# Questions at an interface: a VH/VL binder against the LITAF domain-containing protein

The target is a bacterial LITAF domain-containing protein.

Target sequence: MGPQTLFFNRNSFLPFLMMNEIQAAEKLQQFAVDKELPFRETALFGVKCPYCGKSDRIRTLEHPEELKDRFTAEEMKRYSALWMTVAPCGEFLGICKFCLNIIKLLENRRRAEAL

Starting binder, an antibody Fv numbered sequentially along each chain: VH: QVQLQESGPGLVAPSQSLSITCTVSGFSLTDYDVNWVRQPPGKGLEWLGMIDDDGYKDYNSALKSRLSISKDNSKSQVFLKMNSLHTDDTARYYCARPSRASLGYWGQGTTVTVSS VL: DIVLTQSPASLSASVGETVTITCRASGNVNNILAWYQQKQGKSPQLLVYYANSLADGVPSRFSGSGSGTQYSLKINSLQPDDFGSYYCQHGKGGKGTFGGGTKLEIK

In silico complex, binder last:
């Protein structure tokens, strides 16, 4: 089996191939809108949104571990799975108040990057 | 309980200025944006502008030169000012607060008539 | 700026019928689109957010659909309380662009 072929049967493997970073970010945006995330409003001064160009409009999303008491087990499982798909290397994530895009926050949240 | 209530002058002469106050309760203006929307009699909704939790402001491009939005967080009040009124500015004026990326809470509105 | 074109501008229907109202955006709004109901003499009320999510307390006979530039509001089994005006809205960064509205009247 090649490096891109797993033990999974074809049906098990298709979900990983069908949910790329962009698709996961769209679902994460919907989750954030539905749950009115972030609960804490922390602005990132001097950081521009890479999609709309507005400064000071990005808010840090709470990591799933910070919200363990706020969601059901099913909701937490979904939020964690979406987070891990968008930020597989443990990156911080933010959302733009203006355009609602999900954003990677690098260099300890000093830099914003499009997906 | 989230509530918004508009208070305005009722009748205003052309060329004068309009001032409307939105008084909010059940939430803090340091946590939420407030939007202004108007509706001329028998017509549709028109977005006028907004002020966010940080004090950032944005305006309808067609009206921007005549509009000013401000707030006093400690008084839970948001202010709309419109200069150089025309009779076309006759409308019901609403303030509204976002919920789920949409305008989820509305005041009952205040009618402003611009007439000599 | 995004322009929303709503159609039809007015619609007559009977209680029990199913109606569909459409909203076309001049550019991709990425499901950031809401629907509002306004009854005569009342403030608007949010029906649908994020294209297809029902606001709290909205009956399941309302549904939103669409993506990209084409969106619809469907009302199944019209009730007397459903007559009034309907507006779509795209709210990018607080700019609240509204469609022109659809007046739904009893036939």
């Amino acid at each position: 089996m090649g490096p891109q072929t797993l033990f999974f049967n074809r049906n098990s493997f298709l979900p990983f191939l069908m949910m790329n970073e962009i698709q996961a970010a769209e679902k994460l945006q919907q989750f954030a809108v539905d749950k009115e995330l972030p609960f804490r409003e922390t602005a990132l001064f001097g950081v521009k949104c890479p999609y709309c160009g507005k400064s000071d409009r990005i808010r840090t999303l709470e990591h799933p571990e910070e919200l363990k008491d706020r969601f059901t087990a099913e909701e937490m499982k979904r939020y964690s799975a979406l987070w891990m798909t968008v930020a597989p290397c443990g990156e911080f994530l933010g959302i733009c108040k203006f355009c609602l895009n999900i954003i990677k926050l690098l260099e300890n949240r000093r830099r914003a990057e499009a997906l | 309980q989230v509530q918004l209530q508009e208070s305005g002058p009722g009748l205003v002469a052309p060329s004068q200025s309009l001032s409307i106050t939105c008084t909010v309760s059940g939430f803090s203006l340091t946590d939420y944006d407030v939007n202004w929307v108007r509706q001329p009699p028998g017509k549709g909704l028109e977005w006028l502008g907004m002020i966010d939790d940080d004090g950032y402001k944005d305006y309808n491009s067609a009206l921007k030169s005549r509009l000013s939005i401000s707030k006093d967080n400690s008084k839970s009040q948001v202010f709309l000012k419109m200069n150089s009124l025309h009779t076309d500015d006759t409308a019901r004026y609403y303030c509204a607060r976002p919920s789920r990326a949409s305008l989820g809470y509305w005041g009952q509105g205040t009618t402003v008539t611009v007439s000599s | 700026d995004i322009v929303l074109t709503q159609s039809p501008a007015s619609l007559s229907a009977s209680v029990g019928e199913t109606v569909t109202i459409t909203c076309r955006a001049s550019g991709n709004v990425n499901n950031i689109l809401a629907w509002y109901q306004q009854k005569q003499g009342k403030s608007p009320q949010l029906l649908v957010y994020y294209a297809n999510s029902l606001a709290d307390g909205v009956p399941s006979r309302f549904s939103g659909s669409g993506s990209g530039t084409q969106y619809s509001l469907k009302i199944n089994s019209l009730q007397p309380d459903d007559f009034g005006s309907y507006y779509c809205q795209h709210g990018k960064g607080g700019k609240g662009t509204f469609g022109g509205g659809t007046k739904l009247e009893i036939k």

Nothing here was measured: the structures are computed, and the effect of each mutation is inferred from how favorably a structure prediction model rates the interface.

1. VL S53 sits in CDR-L2, where it just grazes the target's Q30. What happens to predicted affinity for the target when VL S53→R is introduced into the binder? It holds steady, and the starting design remains the best so far. The new arginine lies against the target's D34 and forms a salt bridge with it. Opposite charges suit each other here, but the extra contact apparently adds little overall.

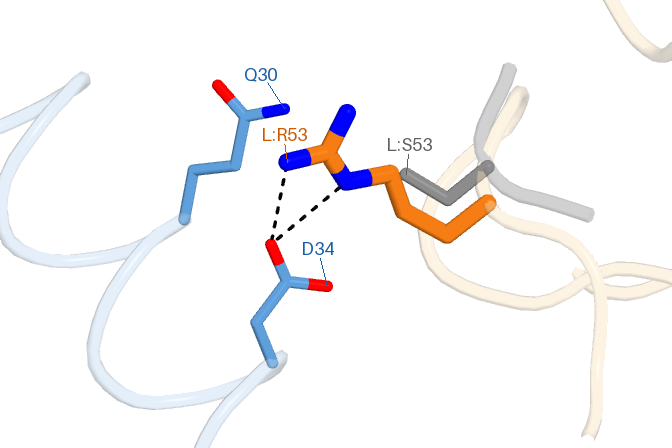
Close-up of VL S53→R, with the old side chain in gray, the new one in orange and the target's Q30 and D34 in blue. The close-ups each come from a single predicted structure, whose polar contacts are dashed; the discussion ignores those that don't recur across predictions.

2. Is predicted binding to the target worse or better with VH D53→W + VH D54→G + VL Y50→F + VL K92→R? In CDR-H2, D53 pairs with the target's R59 and K97 while sitting near its like-charged E41, and D54 pairs with R57 and R59. In VL, Y50 hydrogen-bonds to Q29 and packs against Q29, Q30 and V33, while K92 rests on C99. The answer is worse, by a wide margin, so this design is dropped. The complex can no longer be placed reliably, so there are no new contacts to read. Losing two acids that face basic target residues is a plausible cause, but the four mutations can't be separated.

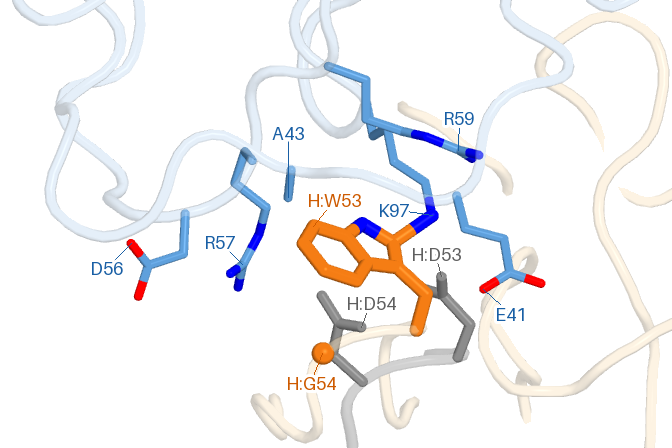
Close-up of VH D53→W and D54→G, with the target's E41, A43, D56, R57, R59 and K97.

3. VH A101, in CDR-H3, packs against the target's V33. In what direction, if any, would VH A101→P move predicted binding to the target? Downward, and far; the best design so far keeps its alanine. The modelled complex loses its dependable arrangement. Proline is only modestly larger than alanine but makes the backbone stiffer, which may prevent the loop from taking the shape it needs.

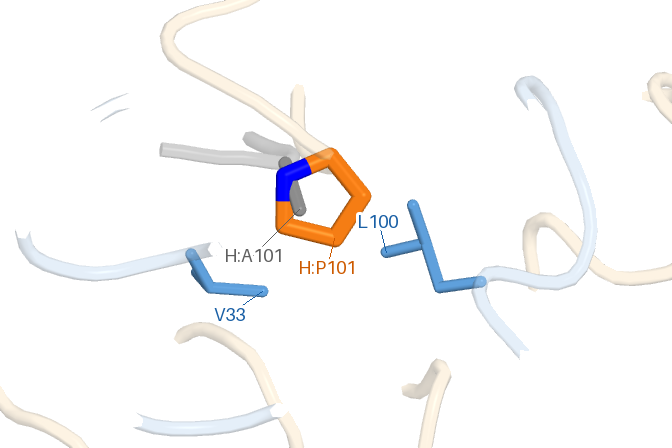
Close-up of VH A101→P, with the target's V33 and L100.

4. VH Y56, in CDR-H2, hydrogen-bonds to the target's K54 and packs on its R57. Is predicted binding to the target preserved, improved, or reduced following VH Y56→R? Reduced, plainly though not drastically, and the mutation is not kept. The arginine gains a salt bridge with the target's D56, and VH D58 now pairs with R57. However, the new side chain also sits close to R57, and that meeting of two positive charges probably offsets the gains.

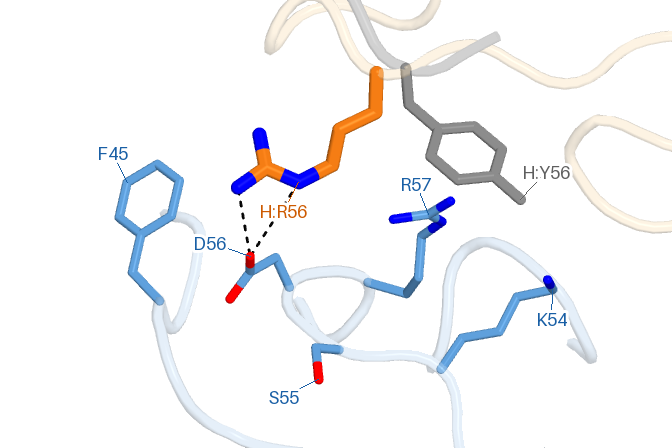
Close-up of VH Y56→R, with the target's F45, K54, S55, D56 and R57.

5. VL K92, in CDR-L3, lies against the target's C99. Does VL K92→R bring about stronger predicted binding than that of the best design so far? No; binding matches the reference, which stays in place. The arginine only skims F98 on the target. Since the mutation preserves the positive charge and swaps one light contact for another, a small effect seems reasonable.

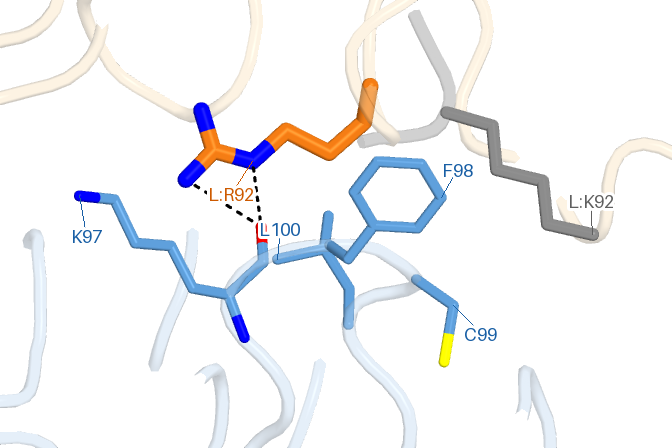
Close-up of VL K92→R, with the target's K97, F98, C99 and L100.

6. VH R100, in CDR-H3, packs on the target's V33 and E36. Its side chain hydrogen-bonds to the backbone of D34, and its own backbone hydrogen-bonds to E36. True or false: the VH R100→G variant is predicted to bind the target less tightly than the best design so far does. True, and much less tightly, so R100 stays. No trustworthy placement of the binder survives. Glycine has no side chain to replace the arginine's packing and hydrogen bond, which likely accounts for much of the loss.

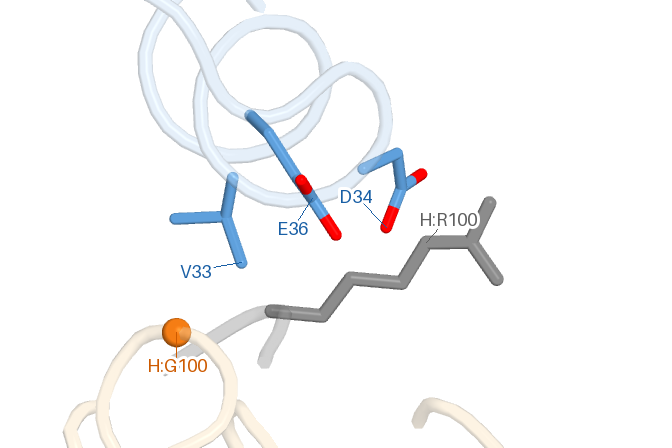
Close-up of VH R100→G, with the target's V33, D34 and E36.

7. What happens to predicted affinity for the target when VH A101→E is introduced, again replacing the small residue that packs on V33? Affinity falls, clearly but not as far as it could, and alanine is retained. The glutamate does reach more of the target, touching both V33 and L100. Around it, though, VH D33 loses its salt bridge with K97, VH D54 exchanges R59 for K97, and VH D31 comes near the like-charged E41. The disturbed charge pairing may outweigh the added packing.

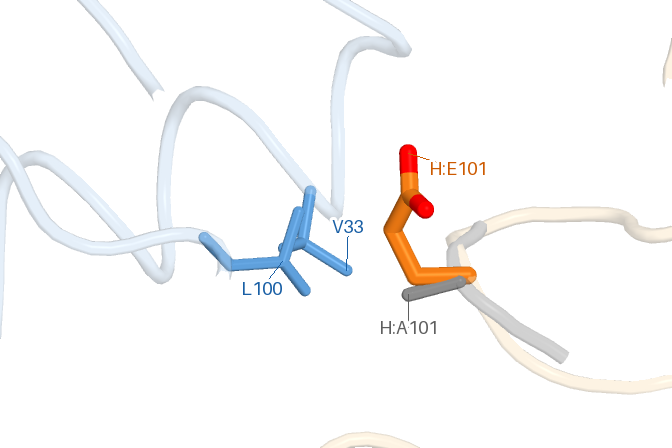
Close-up of VH A101→E, with the target's V33 and L100.

8. VL K95, in CDR-L3, has no lasting contact with the target. Is predicted binding to the target worse or better with VL K95→L? Better, and this design becomes the best so far, so L95 is carried forward. The leucine packs on the target's F98. A greasy side chain suits an aromatic neighbor better than a charged one that had found no partner, which is the likely reason for the gain.

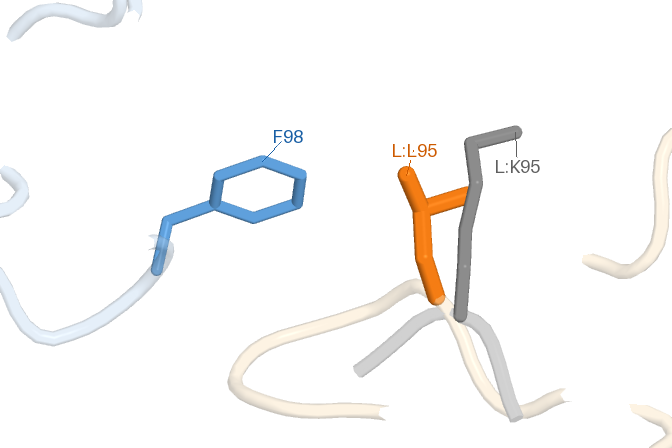
Close-up of VL K95→L, with the target's F98.

9. VL Y49 is a framework residue that packs on the target's V33 and hydrogen-bonds to D34. In what direction, if any, would VL Y49→R move predicted binding to the target? Sharply downward, so the tyrosine remains. The computed complex gives no pose worth interpreting. An arginine might have been expected to welcome the acidic D34, but any such attraction evidently doesn't make up for losing the tyrosine, perhaps because its aromatic ring suited V33.

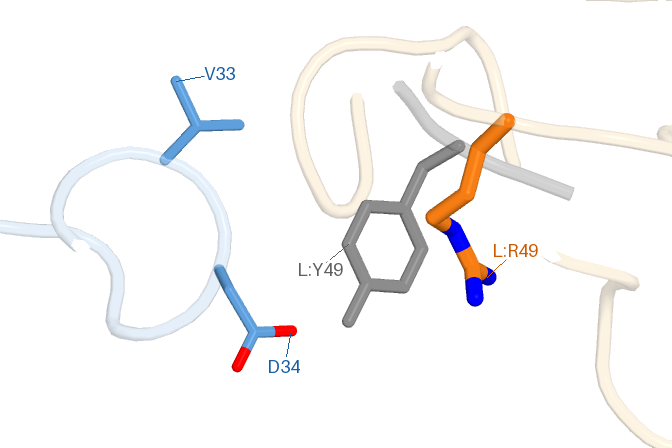
Close-up of VL Y49→R, with the target's V33 and D34.

10. Is predicted binding to the target preserved, improved, or reduced following VH Y56→R + VL N30→P + VL S53→G + VL L95→I? Beforehand, Y56 packs on R57, N30 and S53 brush Q29 and Q30 respectively, and L95 packs on F98. Binding is reduced, severely, and none of the four is kept. R56 again pairs with the target's D56 while crowding R57, and VH D58 pairs with K54 and R57. Against that, VH D52, D53 and D54 each lose a salt bridge to R57 or R59, and the three new VL residues have no lasting target contact. Arginine at VH 56 was unfavorable alone, but the shares of the other mutations are unknown.

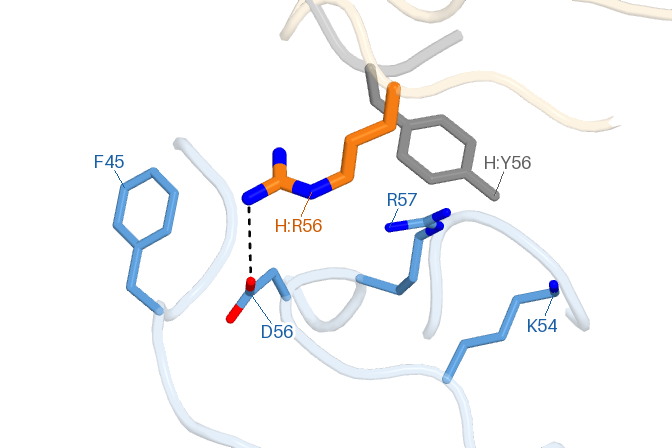
Close-up of VH Y56→R, with the target's F45, K54, D56 and R57.

11. Does VH D52→E + VH D54→N + VL Y49→G + VL Y50→R bring about stronger predicted binding than that of the best design so far? In that design, D52 pairs with the target's R57, R59 and K97, and D54 with R59. Y49 packs on V33 and hydrogen-bonds to D34, while Y50 covers Q29, Q30 and V33. No, binding weakens greatly, and the reference is unchanged. The partners have no dependable arrangement. The group removes one acid and two aromatic residues from the interface, and the damage can't be assigned to any one of them.

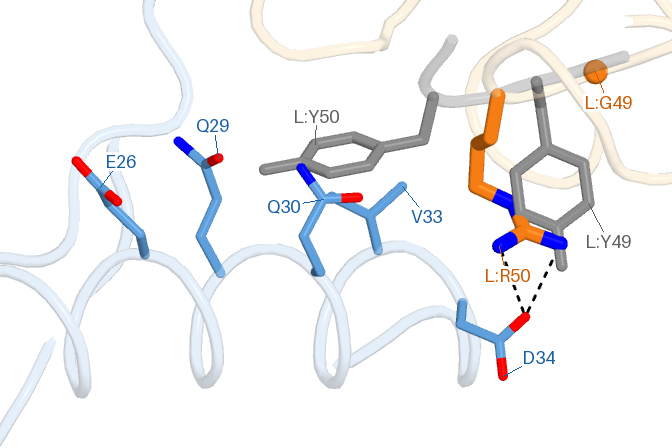
Close-up of VL Y50→R and Y49→G, with the target's E26, Q29, Q30, V33 and D34.

12. In the best design so far, VH Y56 packs on the target's R57. True or false: the VH Y56→W variant is predicted to bind the target less tightly than that design does. False; binding is roughly equal, and the tyrosine stays. The tryptophan still packs on R57 and also reaches F98. Both residues are large and aromatic, which probably explains why the swap is tolerated.

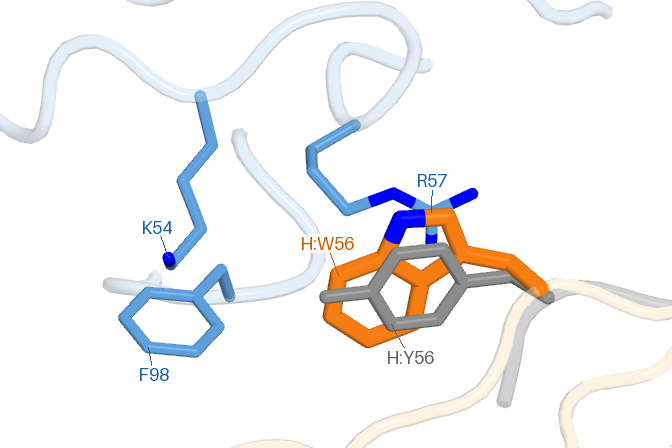
Close-up of VH Y56→W, with the target's K54, R57 and F98.

13. What happens to predicted affinity for the target when VH Y56→F + VL Y49→N + VL Y50→H + VL K92→E are introduced together? The old residues pack on R57 (Y56), V33 (Y49), Q29, Q30 and V33 (Y50), and F98 (K92); Y49 and Y50 also hydrogen-bond to D34 and Q29. Affinity falls steeply, and the group is discarded. With no reliable pose, the contacts can't say why. Losing the aromatic Y49 may contribute, but this design doesn't isolate it.

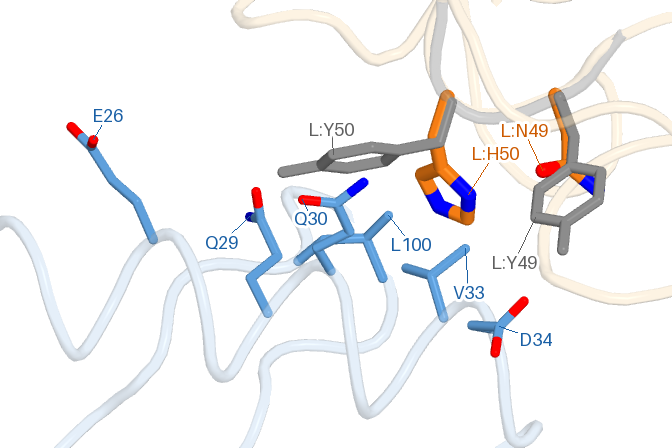
Close-up of VL Y50→H and Y49→N, laid onto the earlier design's pose, with the target's E26, Q29, Q30, V33, D34 and L100.

14. VL K92 now packs on the target's F98. Is predicted binding to the target worse or better with VL K92→F? Neither; it is unchanged, and lysine is kept. The phenylalanine makes only slight contact with K97 and F98, while VH Y56 newly packs on F98. One modest contact seems to stand in for another.

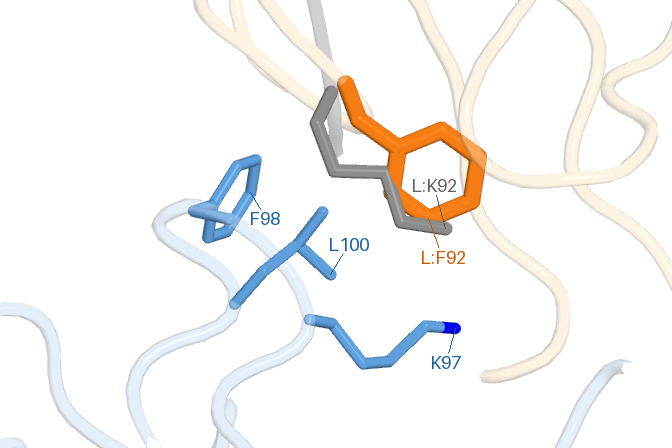
Close-up of VL K92→F, with the target's K97, F98 and L100.

15. In what direction, if any, would VH R100→G + VL Y49→F + VL N52→Y + VL G93→K move predicted binding to the target? R100 engages V33, D34 and E36, and Y49 engages V33 and D34. N52 makes slight contact with Q30, as G93 does with K97 and F98. The direction is steeply downward, and the best design so far stands. No interpretable complex forms. R100→G was just as harmful alone, so it may well be enough to explain the loss, leaving the other three unjudged.

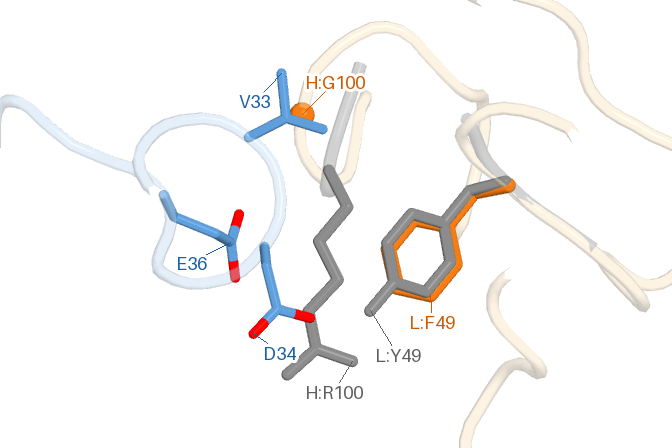
Close-up of VH R100→G and VL Y49→F, laid onto the earlier design's pose, with the target's V33, D34 and E36.

16. VL N30, in CDR-L1, makes only passing contact with the target's Q29. Is predicted binding to the target preserved, improved, or reduced following VL N30→L? Reduced, heavily, so asparagine stays. The predicted pose falls apart. So slight a contact doesn't explain so large a loss; one possibility is that a greasy side chain is out of place in polar surroundings.

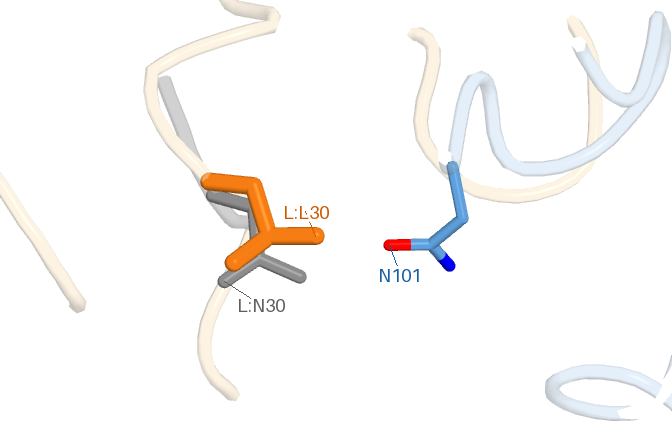
Close-up of VL N30→L, laid onto the earlier design's pose, with the target's N101.

17. VL Y50, in CDR-L2, hydrogen-bonds to the target's Q29 and packs on Q29, Q30 and V33. Does VL Y50→L bring about stronger predicted binding than that of the best design so far? Yes, stronger binding results, and L50 is carried forward alongside L95. The leucine packs on V33 and D34. VH A101 and VL Y49 lose their listed contacts, but VL N28 and N30 now hydrogen-bond to E26, N30 to its backbone. The smaller side chain may let CDR-L1 settle closer to the target.

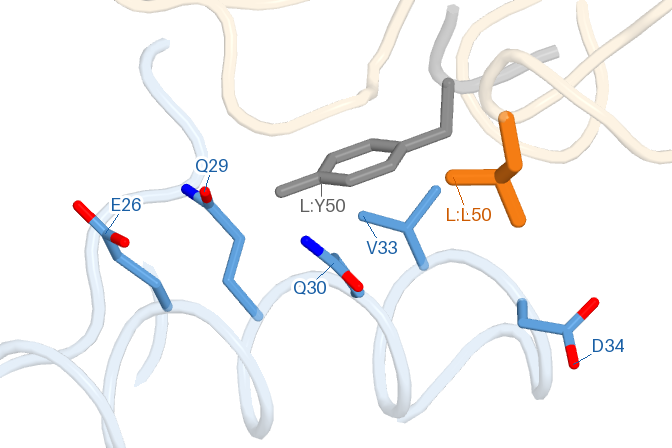
Close-up of VL Y50→L, with the target's E26, Q29, Q30, V33 and D34.

18. True or false: the VH K57→E + VL L33→F + VL S53→R + VL G93→Q variant is predicted to bind the target less tightly than the best design so far does. Beforehand, K57, L33 and S53 have no lasting target contact, and G93 only brushes F98 and C99. False; it binds more tightly, and all four mutations are adopted. R53 forms a salt bridge with D34, and Q93 packs on F98, while E57 and F33 still touch nothing on the target. The new contacts offer a likely reason, but the gain belongs to the group; S53→R alone made no difference in the starting design.

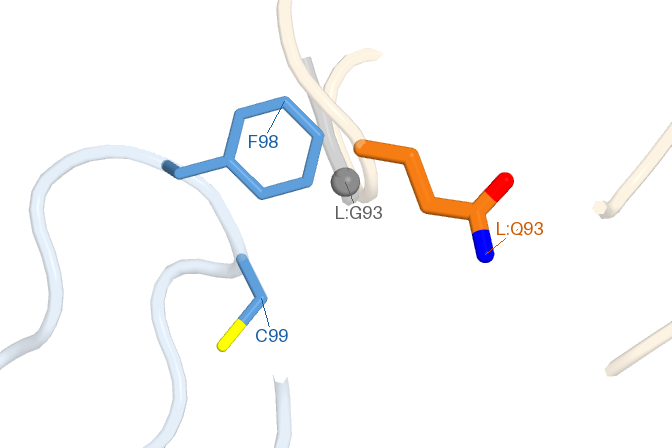
Close-up of VL G93→Q, with the target's F98 and C99.

The best design overall is this last one, with VH K57→E and VL L33→F, Y50→L, S53→R, G93→Q and K95→L, and it is predicted to bind far better than the start: VH: QVQLQESGPGLVAPSQSLSITCTVSGFSLTDYDVNWVRQPPGKGLEWLGMIDDDGYEDYNSALKSRLSISKDNSKSQVFLKMNSLHTDDTARYYCARPSRASLGYWGQGTTVTVSS VL: DIVLTQSPASLSASVGETVTITCRASGNVNNIFAWYQQKQGKSPQLLVYLANRLADGVPSRFSGSGSGTQYSLKINSLQPDDFGSYYCQHGKQGLGTFGGGTKLEIK

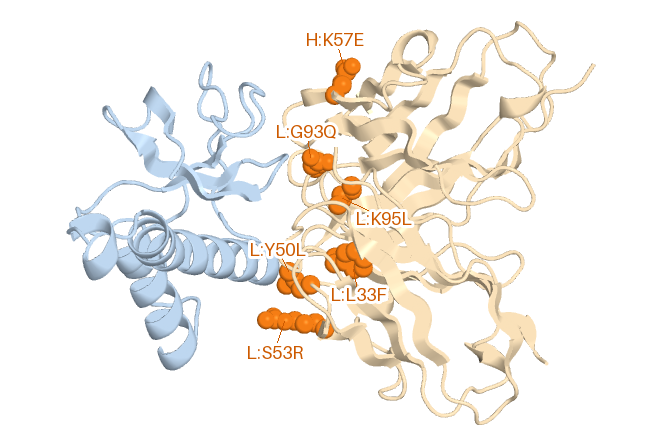
The whole final complex, with the target in pale blue, the binder in pale orange and the side chains that differ from the start as orange spheres.

What does this target want from a binder? On the VH side, the predictions favor acids facing its basic patch. D33, D52, D53 and D54 pair with R57, R59 and K97 in the final model. Designs that altered D52, D53 or D54 fared badly, though always with other mutations present. Position 56 favors a large aromatic residue: tyrosine and tryptophan rank alike, while arginine, which crowds R57, is best avoided. R100 looks essential, reaching V33, D34 and E36, and glycine can't replace it. Position 101 favors small alanine over proline or glutamate.

On the VL side, the predictions favor leucine at 50, against V33 and D34, and leucine at 95, near F98. N30 should stay polar, since leucine there is very costly. Y49 is safest left alone: arginine fails outright, even though the tyrosine's own contacts fade once L50 arrives. Position 92 is forgiving, accepting lysine, arginine or phenylalanine; glutamate was tried only within a failing group. Arginine at 53 and glutamine at 93 have suitable partners in D34 and F98, but their separate value in the final design remains unproven.